An arginine at the start of a short helix stands out in this site on a DUF3263 domain-containing protein from Actinoalloteichus. The starting antibody Fv meets it with both chains, through a salt bridge, side-chain packing and backbone hydrogen bonds. All complexes here are models, and every binding outcome is a prediction drawn from them, not a measurement.

Target: MTTAWPPDDPEEQVAAVRFATSWWRYPGSLEQAARERYGVTGARFWQGINSLITERHVMAALPNECNRLLRLRDRRRVARTRRRGGYRDCG

Starting design: VH: EVQLVESGGGLVQPGGSLRLSCAASGYTISKYYINWVRQAPGKGLEWVGDILAKLGYTNYNQNFKDRFTISRDKSKNTAYLQMNSLRAEDTAVYYCAREKRIGFGAKGIAYWGQGTLVTVSS VL: DIQMTQSPSSLSASVGDRVTITCRASESISNIYVYRFNWFQQKPGKAPKLLIYSASNLHSGVPSRFSGSGSGTDFTLTISSLQPEDFATYYCHQYNLNSDAFGQGTKVEIK

The two are predicted to dock like this:
């Protein structure tokens, strides 16, 4: 294994996305849990998750989770684009 | 060291069937999508479909879904393309190709076999 | 399904010329999928070779005279100084959750 993040095994890829969308069921913070399980936190963790939610087999396994994460990612991207252009989201 | 070798091409009559093999070496196929891509003589590249070997998960170009089936045998480190109800327009060189995970989240189809020719002719 | 249309279909150029090939997608490619936009080179009798991944990044071993750019619907491949070994057909390629598509190809001939 040359790198642990994001996982290169298809089943572990699905498990990582499930983890990212259900961490609230476990004690502690997502940052701590992600560090313990995957050795990454913050932007690197979410960069990996955001790359996985567009994989066909991950979407097929977890369609609701992936679509929710895609919608949240799109909302954040639109909000940042508006701020960079001198325009803020009023919603 | 990653190598893909297609085999099983040849001459077949219209309406016939043929199974192509994509033998992989230098890696274990389980973790990667293997793609089938074809090219009719003098024409461009056309994606046929893919398979993620560990899960047996397949995706198809809709033009082929009713006639072509992609499968694998993990013990032989090999992917297959089963082609049924063949037509003259299916005459092409058939490539298998594998993705490469190049950067974080980035990938491209970097590993290609040499291709195997299928000729559908009476 | 996203269709990819390349322009021109063919061209002839001299060694040293700057060559630009364009690829237009039938729908805007979201930022999520830009890293799944590729350029391939194919020489006669050979399998395609990956040149550019993620629209603008050179694949390992590709000479620096090749470059890619673009987003949304419009993408370009540029060869800054054409060399004799660049005689080939070039394909753009995109894939997403539902489909995978190649452009029809651009044949580059050296005069």
């Amino acid at each position: 294994m040359t790198t642990a993040w994001p996982p290169d095994d298809p089943e572990e890829q699905v498990a990582a996305v499930r983890f990212a969308t259900s961490w609230w069921r476990y004690p502690g913070s997502l940052e701590q849990a992600a560090r313990e399980r995957y050795g990454v936190t913050g932007a690197r963790f979410w960069q990996g998750i955001n790359s996985l939610i567009t994989e066909r087999h991950v979407m097929a396994a977890l369609p609701n989770e992936c679509n929710r994460l895609l919608r949240l990612r799109d909302r954040r991207r639109v909000a940042r684009t508006r701020r960079r252009g001198g325009y803020r989201d009023c919603g | 060291e990653v190598q893909l070798v297609e085999s099983g091409g040849g001459l077949v009559q219209p309406g016939g069937s043929l199974r192509l093999s994509c033998a992989a070496s230098g890696y274990t196929i389980s973790k990667y999508y293997i793609n089938w891509v074809r090219q009719a003589p003098g024409k461009g590249l056309e994606w046929v479909g893919d398979i993620l070997a560990k899960l047996g998960y397949t995706n198809y170009n809709q033009n082929f879904k009713d006639r072509f089936t992609i499968s694998r045998d993990k013990s032989k480190n090999t992917a297959y393309l089963q082609m049924n109800s063949l037509r003259a327009e299916d005459t092409a060189v058939y490539y298998c190709a594998r993705e490469k995970r190049i950067g974080f989240g980035a990938k491209g189809i970097a590993y290609w076999g040499q291709g195997t020719l299928v000729t559908v002719s009476s | 399904d996203i269709q990819m249309t390349q322009s021109p279909s063919s061209l002839s150029a001299s060694v040293g010329d700057r060559v630009t090939i364009t690829c237009r997608a039938s729908e805007s490619i979201s930022n999520i999928y830009v890293y799944r936009f590729n350029w391939f080179q194919q020489k006669p009798g050979k399998a395609p070779k990956l040149l550019i991944y993620s629209a603008s990044n050179l694949h390992s071993g590709v000479p620096s005279r090749f470059s890619g750019s673009g987003s949304g619907t419009d993408f370009t491949l540029t060869i800054s100084s054409l060399q004799p070994e660049d005689f080939a057909t070039y394909y753009c390629h995109q894939y997403n959750l539902n489909s995978d598509a190649f452009g029809q190809g651009t044949k580059v001939e050296i005069k």

Numbering is sequential along each chain. The arginine is target R56, flanked by T54, E55 and H57. The site also takes in an acidic stretch from D8 to E11, a patch around W5 and Q47, and R73.

## Mutant 1: CDR-H2 and CDR-H3

The edits are heavy-chain L55Q/F104Q. L55 packs against target P10 and H57, while F104 rests on target W5, P6, Q47 and G48. The mutant ranks far worse than the starting design and has no reliable pose. Polar amides probably make poor substitutes on these ring-rich surfaces, though either edit could be responsible.

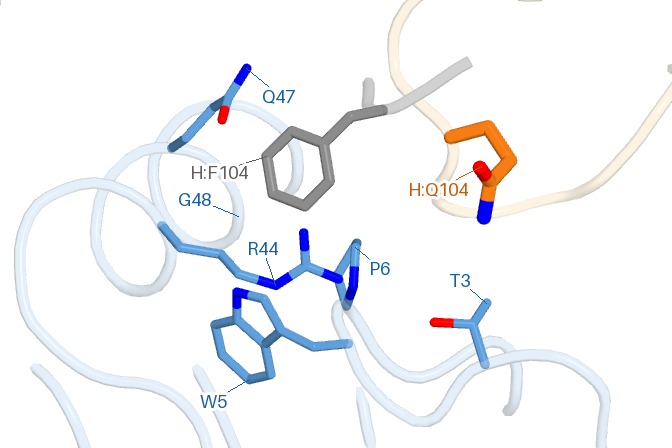
Heavy-chain F104Q, laid onto the earlier pose near target W5, P6, Q47 and G48, with the old side chain gray, the new one orange and the target blue. Throughout, dashed lines are the polar contacts of just the one model drawn; some don't hold up in repeat predictions, and the text doesn't count them.

## Mutant 2: CDR-H2 and CDR-L1

Heavy-chain L52Y comes with light-chain R36I. L52 sits against target P10 and H57; R36 hydrogen-bonds to target T54 and forms a salt bridge with E55. Computed binding goes down sharply, and the model cannot place the antibody with confidence. Tyrosine may crowd its spot, and isoleucine can supply none of arginine's polar bonds.

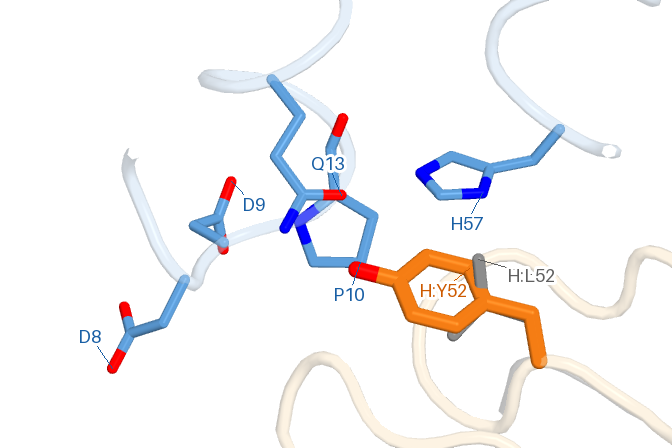
Heavy-chain L52Y, laid onto the earlier pose beside target P10 and H57.

## Mutant 3: CDR-H1 and CDR-L3

Heavy-chain Y33P is paired with light-chain L97F. Y33 packs on target H57 and hydrogen-bonds to its side chain and backbone. L97 touches target T54, R56 and M59, and its backbone bonds to R56. The calculation strongly disfavors the pair. No dependable pose emerges, but proline necessarily gives up the tyrosine hydroxyl, and phenylalanine may fit poorly in leucine's place.

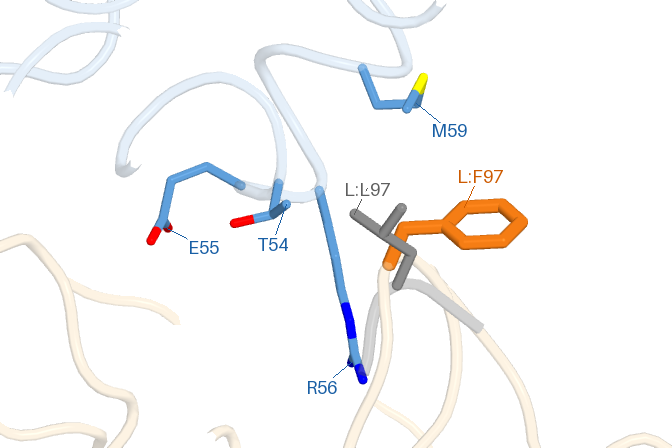
Light-chain L97F with target T54, E55, R56 and M59.

## Mutant 4: CDR-H2

In heavy-chain K54I/Y57R, the old lysine forms salt bridges with target D9 and E11, and the old tyrosine lies across target R56, H57 and A60. This mutant scores far below the starting design, with its placement uncertain. Plausibly it suffers from removing a positive charge beside acids, from adding one beside target R56, or both.

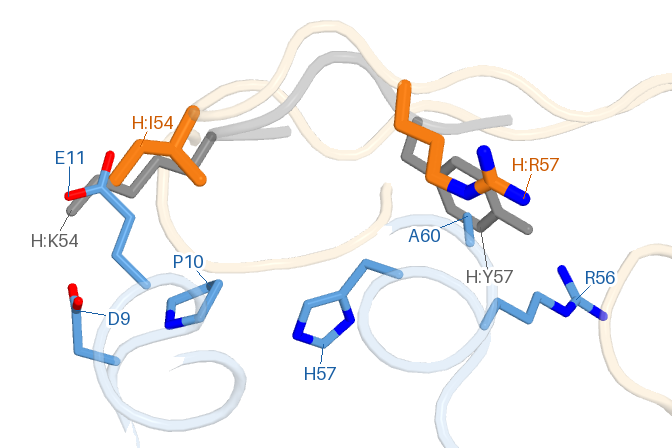
Heavy-chain K54I/Y57R with target D9, P10, E11, R56, H57 and A60.

## Mutant 5: CDR-H2 and CDR-L3

Heavy-chain Y57K replaces that same tyrosine, while light-chain Y95E changes one that only grazes target R56. The ranking is essentially unchanged, and the starting design stays. K57 makes no lasting contact, but E95 and heavy-chain W47 now pack on target R56 and may compensate. Since a positive charge is tolerated here, the K54 edit becomes the likelier problem in mutant 4.

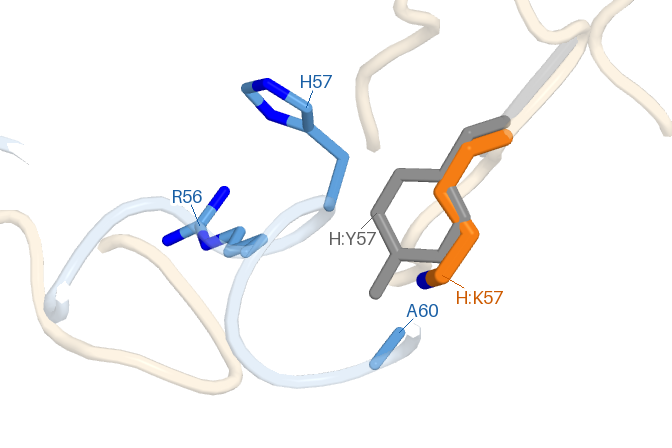
Heavy-chain Y57K near target R56, H57 and A60.

## Mutant 6: CDR-H2 and CDR-L1

Heavy-chain L52I alters the leucine on target P10 and H57, and light-chain Y33G removes a ring with no stable target contact. The modelled interface improves, making this the best design so far, and both edits carry forward. I52 keeps the same partners, G33 gains none, and some contacts elsewhere disappear, including heavy-chain F104 with target W5. The contacts do not explain the gain or say which edit produces it.

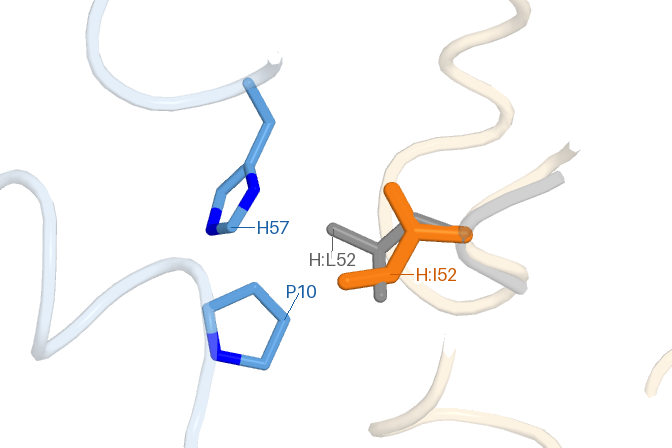
Heavy-chain L52I against target P10 and H57.

## Mutant 7: CDR-H1 and CDR-L3

Heavy-chain Y33F joins light-chain N96S. Y33 hydrogen-bonds to target H57, whereas N96 bonds to target R56 through its backbone. The result ranks far worse than the best design so far and yields no trustworthy pose. Serine retains the backbone groups, so the missing tyrosine hydroxyl is the stronger suspect.

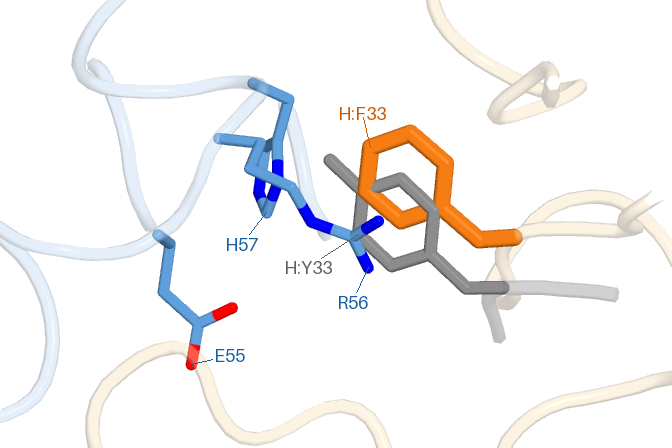
Heavy-chain Y33F near target E55, R56 and H57.

## Mutant 8: CDR-H1 and CDR-H3

Heavy-chain K31N/F104W changes a lysine salt-bridged to target D8 and the ring on target P6, Q47 and G48. Computed binding holds level, and neither edit is kept. N31 packs on target D8 and P10, while heavy-chain R101 takes up a salt bridge with D8, perhaps covering for the lysine. W104, despite its size, retains only target Q47.

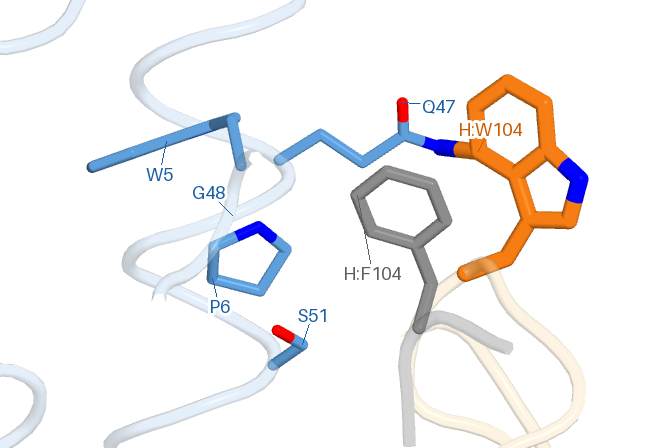
Heavy-chain F104W with target W5, P6, Q47, G48 and S51.

## Mutant 9: CDR-H1 and CDR-H3

The edits are heavy-chain S30V/R101K. S30 brushes target P10, and R101 hydrogen-bonds to the backbone of target D8. The mutant scores below the best design so far. V30 remains marginal, and K101 only skims target D8 and Q13. Lysine preserves the charge but apparently lacks the reach or geometry for arginine's hydrogen bond.

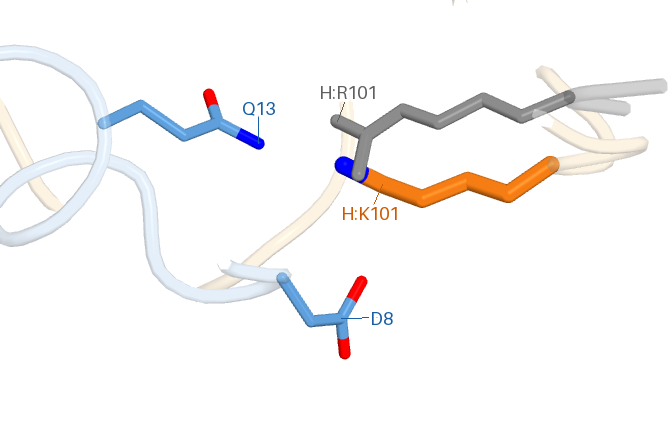
Heavy-chain R101K near target D8 and Q13.

## Mutant 10: CDR-H1 and CDR-L1

Heavy-chain K31N, which removes the lysine paired with target D8, now accompanies light-chain I32D. I32 packs on target T54 and R73. Computed binding goes up, and both edits enter the best design so far.

D32 forms a salt bridge with target R73, and N31 packs on target D8 and P10. Heavy-chain R101 again pairs with target D8, heavy-chain F104 regains target W5, and light-chain R36 recovers its hydrogen bond to target T54. Matching an acid to R73 is an appealing explanation, although neither edit is tested alone.

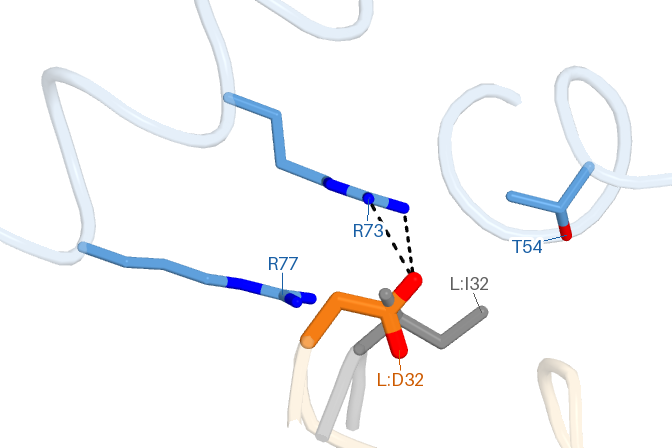
Light-chain I32D with target T54, R73 and R77.

## Mutant 11: CDR-H3 and CDR-L3

Heavy-chain F104W and light-chain L97F enlarge the side chains on the target's W5 patch and its T54 and M59, respectively. The modelled interface deteriorates. W104 loses target W5, F97 is left with a glancing contact to target R56, and heavy-chain N59 slips off R56. Because F104W is part of a neutral pair in mutant 8, poor accommodation of F97 seems the likelier cause.

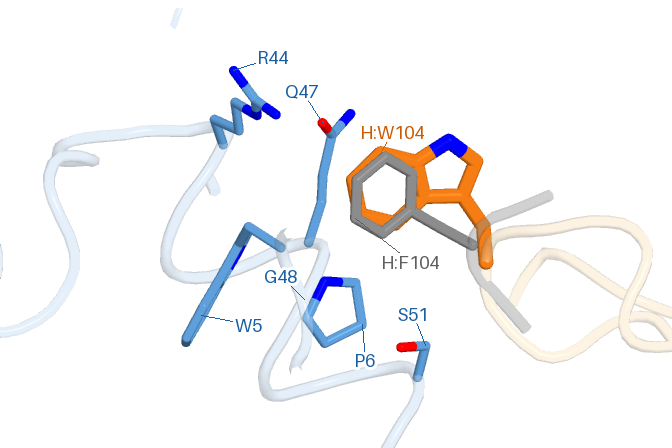
Heavy-chain F104W among target W5, P6, R44, Q47, G48 and S51.

## Mutant 12: CDR-H1 and CDR-H2

Heavy-chain Y33F/Y57H replaces the tyrosine bonded to target H57 and the one spanning target R56, H57 and A60. The mutant ranks far worse than the best design so far. F33 still packs on target H57 but makes no hydrogen bonds, and the new histidine misses target A60. Together with mutants 3 and 7, this points to the Y33 hydroxyl, though a second edit is present each time.

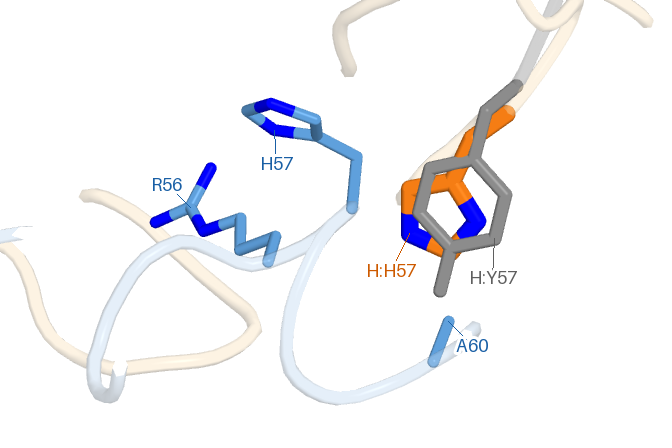
Heavy-chain Y57H beside target R56, H57 and A60.

## Mutant 13: CDR-H3 and CDR-L3

Heavy-chain G103P comes with light-chain S99T. G103 has no persistent target contact, while the S99 backbone bonds to target R56. Computed binding goes down steeply. T99 keeps that bond and P103 stays clear of the target, but heavy-chain N31 loses target D8, K54 its salt bridge to target E11, and Y57 its packing on target R56. Proline or the branched threonine may distort a loop and shift the whole fit.

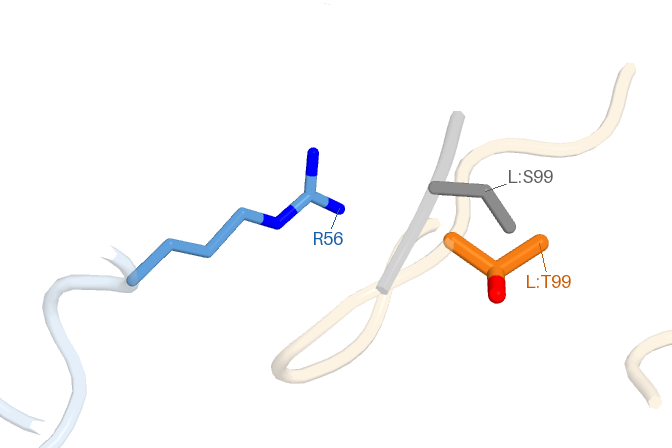
Light-chain S99T beside target R56.

## Mutant 14: CDR-L1 and CDR-L3

Light-chain G33L/N96L replaces a glycine that grazes target R77 and the asparagine whose backbone bonds to target R56. The calculation has no clear preference, so the edits are dropped. L96 preserves the bond, and L33 reaches target T54. These may be offset by light-chain L97 losing target M59 and light-chain D32 approaching the like charge of target D74.

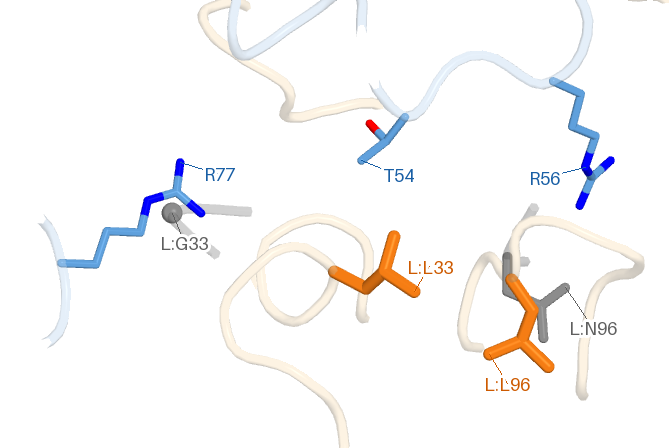
Light-chain G33L/N96L with target T54, R56 and R77.

## Mutant 15: CDR-H2 and CDR-L3

Heavy-chain Y57F removes the hydroxyl from the ring on target R56, H57 and A60, and light-chain Y95S shortens a residue at the fringe of R56. The pair scores on a par with the best design so far and is not kept. F57 retains the same packing, suggesting this hydroxyl is dispensable. S95 adds a hydrogen bond to target R56, while light-chain D32 loses packing on target R73.

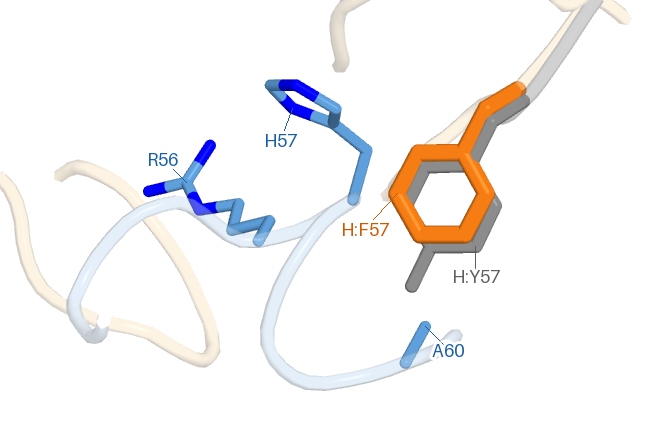
Heavy-chain Y57F against target R56, H57 and A60.

## Mutant 16: CDR-H3 and CDR-L3

Heavy-chain F104Y adds a hydroxyl to the ring on target W5, P6, Q47 and G48; light-chain N96D puts an acid where the backbone binds target R56. The calculation disfavors this mutant. Y104 hydrogen-bonds to target R44 but leaves P6 and G48, while D96 keeps the backbone bond without gaining a salt bridge. The new hydrogen bond may not repay the lost packing.

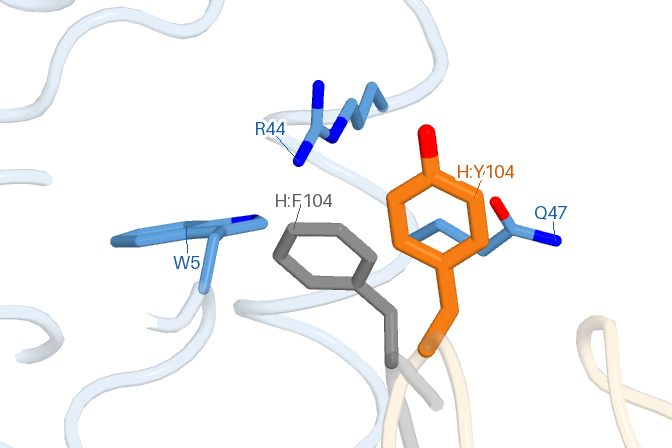
Heavy-chain F104Y near target W5, R44 and Q47, with the old binder laid onto the new pose.

## Mutant 17: CDR-H2 and CDR-H3

Heavy-chain I52G/F104Y changes the residue on target P10 and H57 along with the ring on the W5 patch. The modelled interface deteriorates severely, leaving no credible pose. The drop exceeds that of mutant 16, which shares F104Y, so a cavity left by glycine probably contributes.

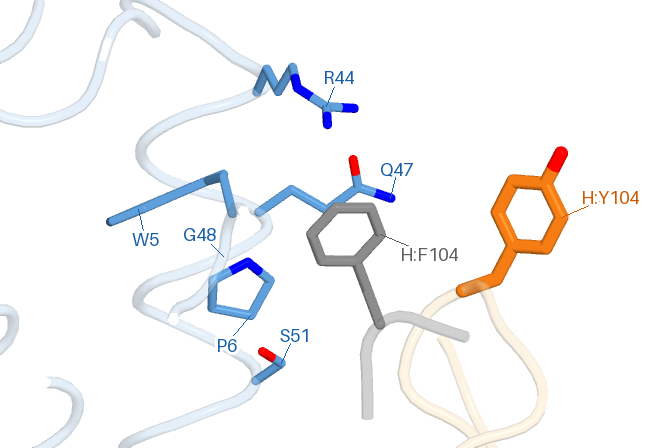
Heavy-chain F104Y, laid onto the earlier pose near target W5, P6, R44, Q47 and G48.

## Mutant 18: CDR-L1 and CDR-L3

Light-chain D32L/N96T replaces the acid paired with target R73 and the asparagine at target R56. It ranks worse than the best design so far. T96 maintains the backbone bond, while L32 packs on target T54 and abandons R73. The lost salt bridge is the likely cost, consistent with mutant 10.

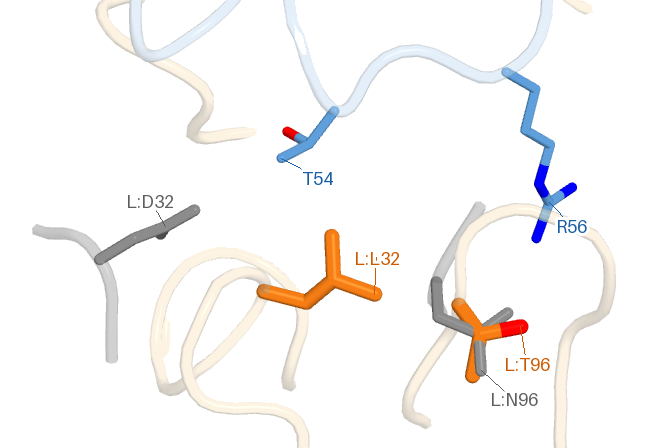
Light-chain D32L/N96T near target T54 and R56, with the old binder laid onto the new pose.

## What the target asks of a binder

The overall best is mutant 10, carrying heavy-chain K31N/L52I and light-chain I32D/Y33G. It ranks better than the start and has a confidently modelled interface.

Final design: VH: EVQLVESGGGLVQPGGSLRLSCAASGYTISNYYINWVRQAPGKGLEWVGDIIAKLGYTNYNQNFKDRFTISRDKSKNTAYLQMNSLRAEDTAVYYCAREKRIGFGAKGIAYWGQGTLVTVSS VL: DIQMTQSPSSLSASVGDRVTITCRASESISNDGVYRFNWFQQKPGKAPKLLIYSASNLHSGVPSRFSGSGSGTDFTLTISSLQPEDFATYYCHQYNLNSDAFGQGTKVEIK

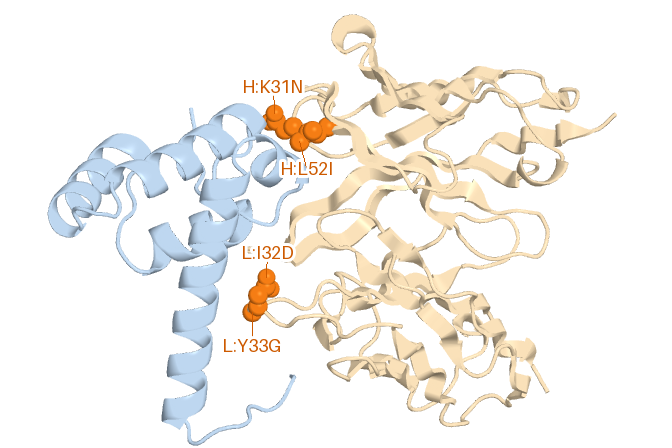
The whole final complex, with the target pale blue, the binder pale orange and the side chains that differ from the start as orange spheres.

The predictions favor surrounding target R56 with acids, here heavy-chain D50 and light-chain D100, and with the backbone of light-chain N96, L97 and S99. Target H57 appears to need the hydroxyl of heavy-chain Y33, with aliphatic side chains at heavy-chain 52 and 55 covering both H57 and target P10.

Around this core, the favored charges complement the target: heavy-chain R101 at D8, heavy-chain K54 at D9 and E11, and light-chain D32 at R73. Light-chain R36 supplies a hydrogen bond to target T54. Phenylalanine at heavy-chain 104 covers the W5 patch most fully, and leucine at light-chain 97 suits target T54 and M59. Heavy-chain 57 and light-chain 33, 95 and 96 accept some variation.

Because the edits come in pairs, these assignments remain inferences. The calculations argue against removing the heavy-chain Y33 hydroxyl, emptying or enlarging heavy-chain 52, making the hydrophobic contacts polar, placing an aromatic ring at light-chain 97, and introducing proline into the heavy-chain loops at 33 or 103.